# Interface variants of a minibinder against a Nocardia winged helix-turn-helix regulator

## The starting design and how it sits

The starting design is a 75-residue minibinder that lays its first and third helices against a winged helix-turn-helix transcriptional regulator from Nocardia cyriacigeorgica. All structures and binding outcomes described here are computational predictions, not measurements.

Target sequence: MSRDAGGFELPLRMLAAFRAAIDEVHADLAEHGHPDLRPMHGFLFQAIARSGPQGCTAADLGRALGISKQAAGKHIDNLERLGYLRRGHDPADARRKVYTLSDRGVEMLDRSAATFDRIHARWAAALGAERMAALEADLRTLAPGELFRMDTPSWFGP

Starting binder sequence: SEAEERMNRMIFSLLAGATARIVKNRGPEEPLAKKALEAMLAASRAMKNPDSTPDEVSRALSEAMDALLEAIDDR

Modelled complex:
Amino acid sequence: MSRDAGGFELPLRMLAAFRAAIDEVHADLAEHGHPDLRPMHGFLFQAIARSGPQGCTAADLGRALGISKQAAGKHIDNLERLGYLRRGHDPADARRKVYTLSDRGVEMLDRSAATFDRIHARWAAALGAERMAALEADLRTLAPGELFRMDTPSWFGP
Amino acid sequence: SEAEERMNRMIFSLLAGATARIVKNRGPEEPLAKKALEAMLAASRAMKNPDSTPDEVSRALSEAMDALLEAIDDR
């Protein structure tokens, strides 16, 4: 029986599965014009995309990711320099900078989504569609809430 | 970055607990337990070294994770 790690094995397997999916997405992105992105950037892009056309401030991003406004600002500066973000101003307060995804940012998200869909299809084929759906339902039960939006940072449990 | 450092600390804590459990159950001289322990100590040194880059810390943690998974899969 492979219970040498006790209760630690399950979270290790979940982390390993997540790493496998993320590594594949980032390998595909690097091969197709996005070599400068790191896994942390995925969370930033998702938070900005969820803000919609009105955009996201550095403070908004900091709250979404569980990091300081200053740290969020440094990530925003980097992604803007790389051409992934478009800067604008809050219509209600011209002093507030808001950020939306550039065309490059949108293309990157669309590509990553397609790769995640391919991973999902491959894993569903390996497990069977019923077992894959059951796995997803069980994970929803065990970790309720929206992906990438939690009362704690998305990668940190108690 | 702050977020990367928090993620690395969480991963380290998980790996440290798993390593301790495997060493307890197999003994420190079992080859795969020893390999996991050595990889975990290397990750600890990388995290404590102020000259380590975030990528170096992440790589050391990934290697420790791989060693643990190898030990678990051996059974």

On helix 1, binder M7 and M10 rest against target W155, while binder I11, L14 and A18 cover a nonpolar helical face formed by target F8, P11, L12 and L15. The far end of helix 1 meets the target's N-terminal loop at D4 and A5. Helix 3 places binder M65 against target L15, A16 and R19, and binder D66 and D73 form salt bridges with target R19 and R13, respectively.

Each variant is made from, and compared with, the parent sequence, meaning the best design up to that point. All mutations are in the binder.

## The target's N-terminal segment and the R38 edge

I22K puts a lysine on helix 1 in place of an isoleucine that lies against target D4 and A5. The mutation makes for a worse predicted binder. The variant cannot be placed on the target with confidence, so its contacts are unknown. Although lysine could in principle pair with target D4, the site may depend more on compact nonpolar packing.

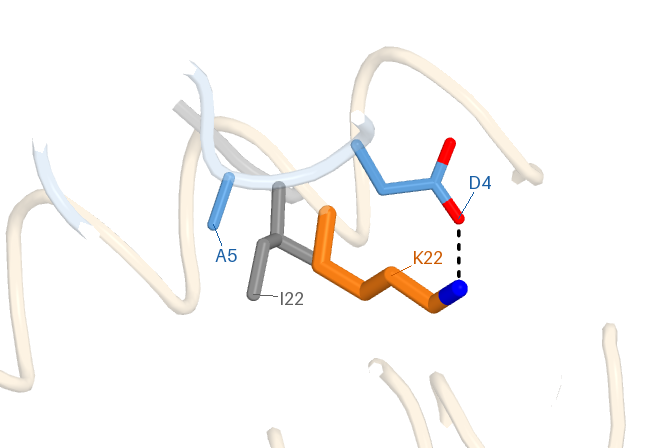
I22K beside target D4 and A5, with the old side chain in gray, the new one in orange and target residues in blue. In every panel, a dashed line is a polar contact in that particular model; the text goes by what most predictions agree on, which may be fewer bonds.

E4Y alters the start of helix 1, where the glutamate forms a salt bridge with target R38 and touches target M40. The modelled grip stays about as it was, and the parent sequence is retained. The tyrosine finds no stable partner, binder M10 loses contact with target F156, and binder R75 loses its salt bridge with target D4. These interactions appear to be dispensable in this design.

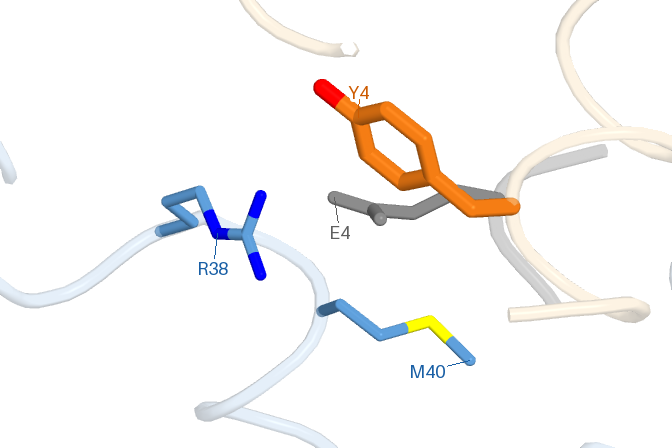
E4Y with target R38 and M40.

I72D/D73Q changes the end of helix 3, where the isoleucine contacts target A5 and E9 and the aspartate pairs with target R13. This variant is predicted to bind far less tightly than the parent sequence, and no reliable bound arrangement emerges. The first mutation plausibly brings a negative charge up to target E9, while the second removes the charge that complements target R13. Their separate shares of the loss are unknown.

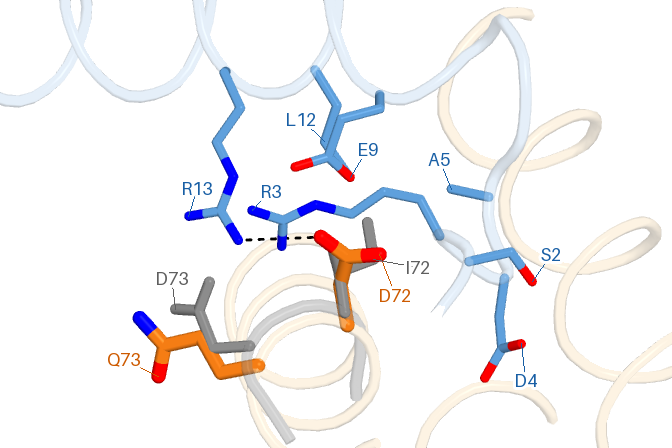
I72D/D73Q with nearby target residues, including A5, E9, L12 and R13.

## Helix 1 beside target W155 and F8

M10P introduces proline into helix 1, replacing a methionine that rests on target W155 and F156. The variant is predicted to enhance affinity and becomes the parent sequence. P10 only grazes target S154 and W155, but binder A3 now reaches target I67, and binder M7 gains target M40 and F43. Proline lacks a backbone amide hydrogen and often bends or disrupts a helix. Here it may let the first turns settle against a neighboring nonpolar surface.

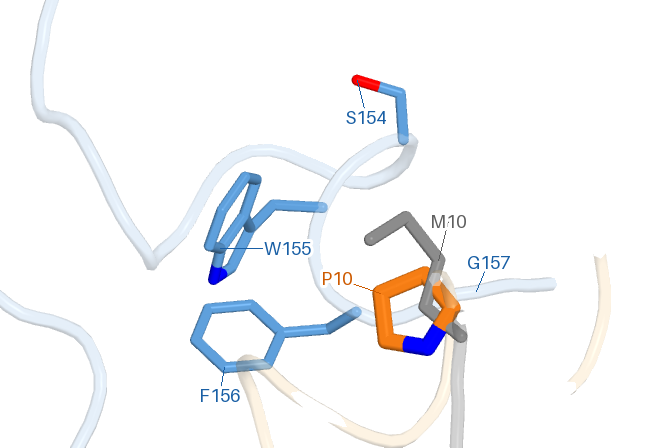
M10P with target S154, W155, F156 and G157.

R21N shortens and neutralizes a helix 1 side chain that lies along target A5 and F8. It leaves the computed hold about where it was and is not carried forward. The asparagine keeps both contacts and adds hydrogen bonds to the backbone of target D4 and A5. These bonds may do little more than repay the cost of taking polar groups out of water.

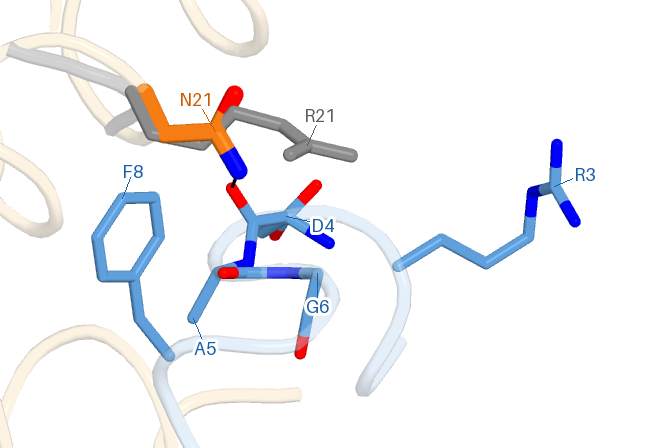
R21N with target R3, D4, A5, G6 and F8.

## Helix 3 beside target L12 and R19

L68K exchanges a leucine that sits against target L12 in the parent sequence for lysine. The mutation weakens predicted binding and is set aside. K68 makes only marginal contact with target L12, although binder I22 gains a hydrogen bond between its backbone and that of target D4. The likely cost is the loss of leucine packing, together with a charge next to a nonpolar patch.

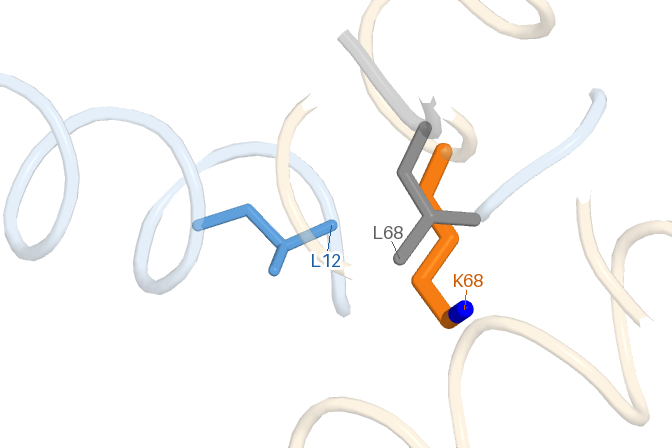
L68K with target L12.

S62D places an acid on helix 3 where serine hydrogen-bonds to target R19. In the prediction, this makes for an essentially unchanged binder, and the serine stays. D62 lies against the arginine and forms a salt bridge with it. Binder D66 pairs with target R19 from the outset, so a second acid may have little to add.

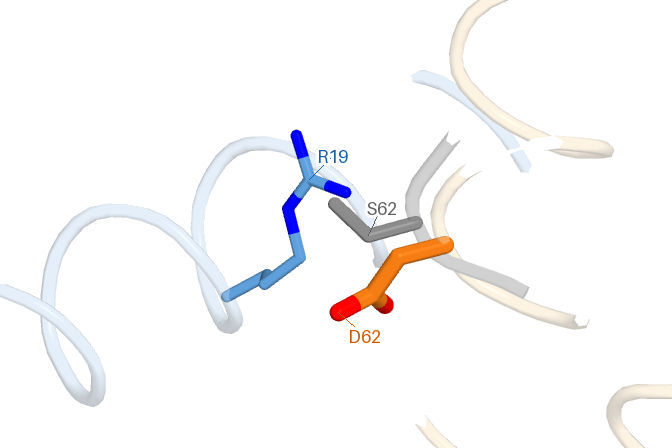
S62D with target R19.

## Along helix 1, from the M40 pocket to the D4 loop

P10F/R21Q alters two helix 1 residues: the proline that brushes target S154 and W155, and the arginine that contacts target A5 and F8. The predicted grip loosens, and neither mutation is kept. F10 has no persistent target contact, and Q21 retains target A5 but not F8. Binder E2 also loses its hydrogen bonds to target S68 and its contact with target A71. This suggests a shift at the start of the helix, although this variant alone cannot assign the loss to either mutation.

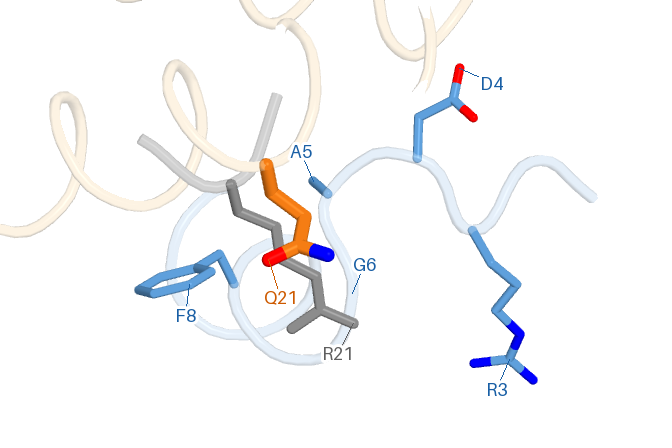
The R21Q mutation of P10F/R21Q with target R3, D4, A5, G6 and F8.

A3L enlarges a residue near the start of helix 1, where alanine touches only target I67. This variant is expected to bind more tightly than the parent sequence and replaces it, so the parent now carries A3L/M10P. The leucine reaches target M40, L44, L65, I67, H75 and F156. These residues outline a largely hydrophobic pocket, which leucine probably fills more completely than a methyl group can.

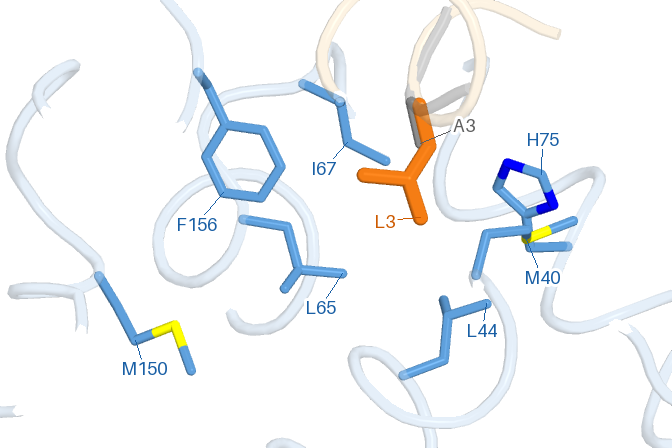
A3L with target M40, L44, L65, I67, H75, M150 and F156.

G17Q adds a side chain midway along helix 1, where glycine scarcely reaches target F8. The variant is computed to roughly preserve affinity and is not adopted. The glutamine does lie against the aromatic ring, but restraining a flexible polar side chain may offset the benefit of that contact.

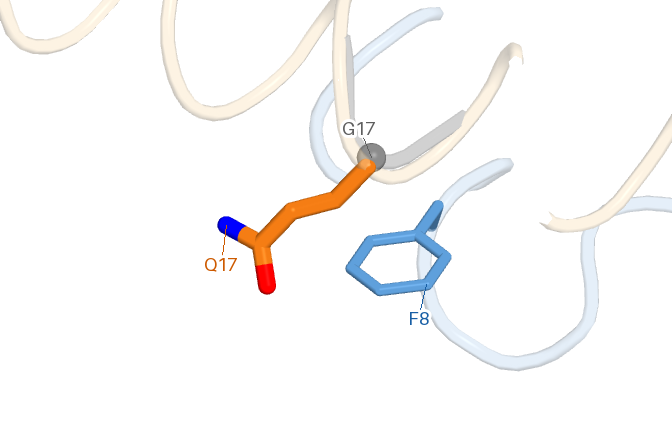
G17Q with target F8.

R21K keeps the positive charge at the position where arginine contacts target A5 and F8. The predicted hold remains much the same, and the parent sequence stands. The lysine preserves both contacts, while binder R6 gains a hydrogen bond to the backbone of target F156 and binder M7 touches target W155. Taken with R21N, this suggests that position 21 does not specifically need arginine.

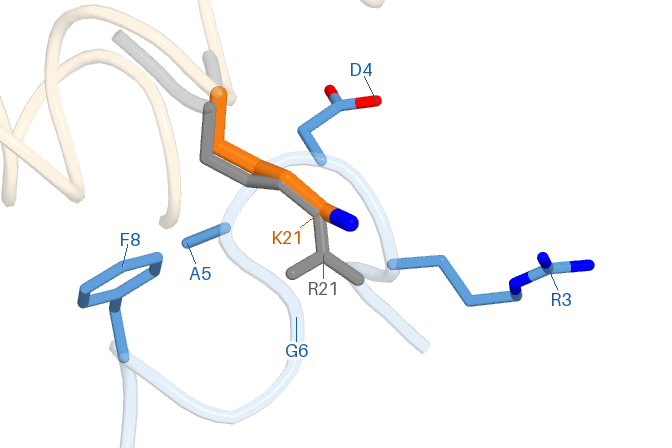
R21K with target R3, D4, A5, G6 and F8.

N25I replaces an asparagine late in helix 1 that rests on target D4 and hydrogen-bonds to the backbone of target R3 and D4. The mutation leaves modelled binding about as it is and is not retained. The isoleucine still touches target D4 but gives up the hydrogen bonds. Binder R21 gains a hydrogen bond to the backbone of target D4 and contacts with target D4 and G6, which may compensate. Farther away, binder S62 loses a backbone hydrogen bond to target R19.

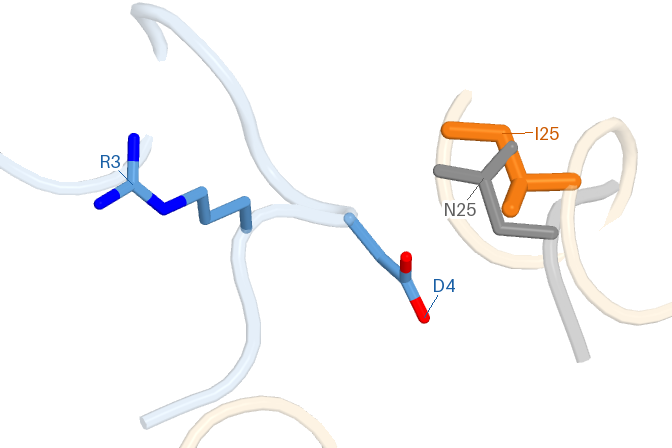
N25I with target R3 and D4.

M7I/L15M exchanges two nonpolar residues on helix 1. Binder M7 contacts target M40, F43 and F156, whereas binder L15 only skims target L12. The pair makes for a binder of similar predicted strength, and the parent sequence is unchanged. Each new residue has the same partners as the old one, and the contact at position 15 remains faint. Both sites seem to tolerate a conservative exchange, although opposing effects cannot be excluded.

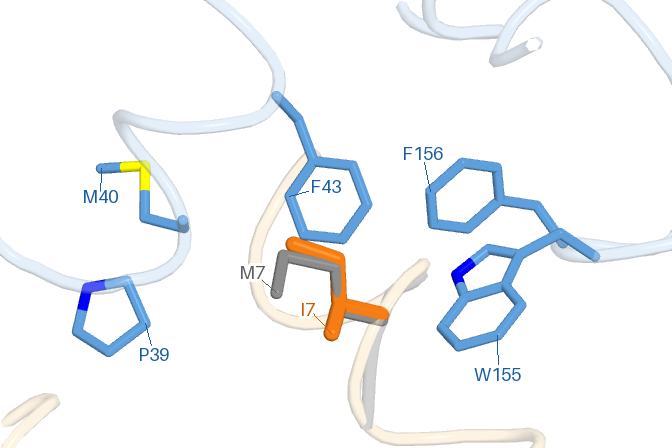
The M7I mutation of M7I/L15M with target P39, M40, F43, W155 and F156.

S1N alters the binder's first residue, which precedes helix 1 and lightly touches target M40 and H75. The computed grip is about the same, and serine is kept. The asparagine is equally peripheral, as might be expected of a chain end that contributes little to the interface.

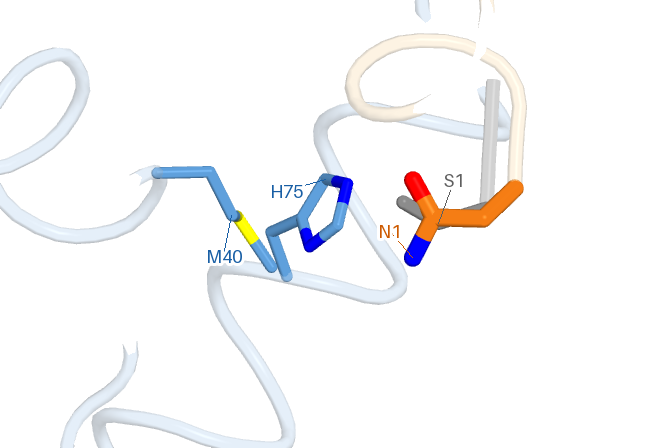
S1N with target M40 and H75.

P10F, made alone in the A3L/M10P parent, replaces a proline that is in slight contact with target W155. The variant is predicted to bind far less tightly, so proline stays. Despite its size, the phenylalanine also only grazes the tryptophan. Binder M7 gains target W155 and binder L69 gains target L12, but binder E2 again loses its hydrogen bonds to target S68 and its contact with target A71. Since proline outperforms both methionine and phenylalanine with little contact of its own, its value probably lies in how it positions the start of helix 1.

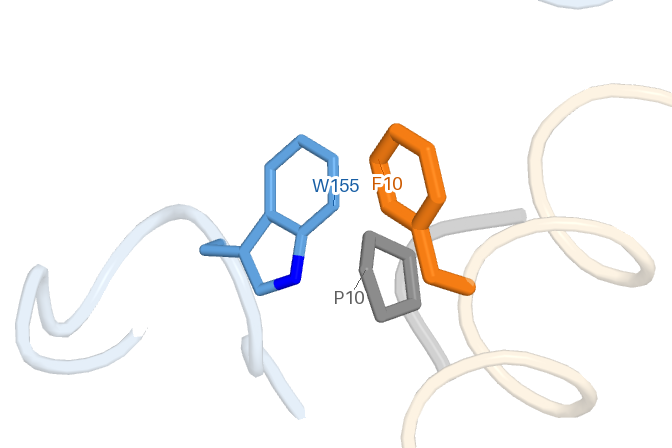
P10F with target W155.

## The middle of helix 3 and the preceding loop

N49D/M65L combines a change at a loop asparagine that has no regular target partner with one at the helix 3 methionine that contacts target L15, A16 and R19. The variant is predicted to enhance affinity and becomes the parent sequence. D49 likewise makes no lasting contact. Binder L65 keeps the methionine's partners and adds target L12, and binder S62 gains a hydrogen bond to target R19. A closer fit of the branched leucine against the target helix is a plausible explanation, but neither mutation is tested alone, and an indirect effect of D49 remains possible.

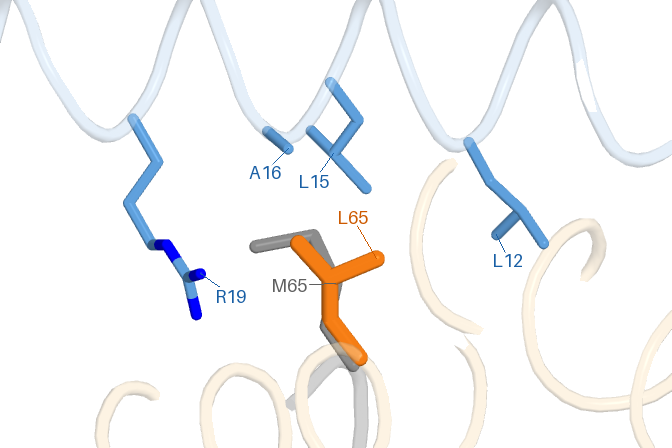
The M65L mutation of N49D/M65L with target L12, L15, A16 and R19.

## The whole interface

The best design of the series carries A3L/M10P/N49D/M65L. It is predicted to bind far better than the starting design, and its interface is modelled with confidence.

Final binder sequence: SELEERMNRPIFSLLAGATARIVKNRGPEEPLAKKALEAMLAASRAMKDPDSTPDEVSRALSEALDALLEAIDDR

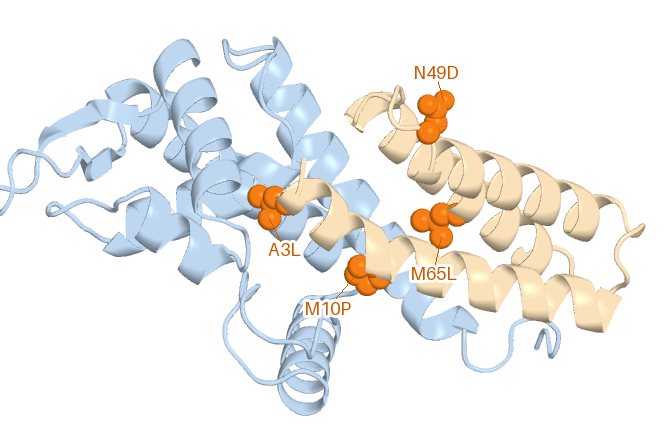
The final complex, with the target in pale blue, the binder in pale orange and side chains that differ from the start as orange spheres.

The predictions favor a binder that covers two nonpolar regions of this target. Around target M40, F43, L44 and I67, they favor leucine over alanine at binder position 3, alongside a hydrophobic residue such as methionine or isoleucine at position 7. Proline is preferred at position 10, apparently for its effect on the backbone, and binder E2 hydrogen-bonds to target S68 in the best design. On the target helix running from F8 to R19, that design uses binder I11, L14, A18, L65, L68 and L69, with binder I22 and I72 extending the packing to target A5.

Complementary charges border these surfaces, with binder R26 facing target D4, D66 facing target R19 and D73 facing target R13. Binder positions 1, 4, 17, 21, 25 and 62 tolerate the single mutations tried, and added hydrogen bonds or salt bridges there bring no clear predicted gain. The predictions disfavor lysine in place of the nonpolar residues at positions 22 and 68, the combination of an acid at 72 with loss of the acid at 73, and a large side chain such as phenylalanine or methionine in place of proline at 10.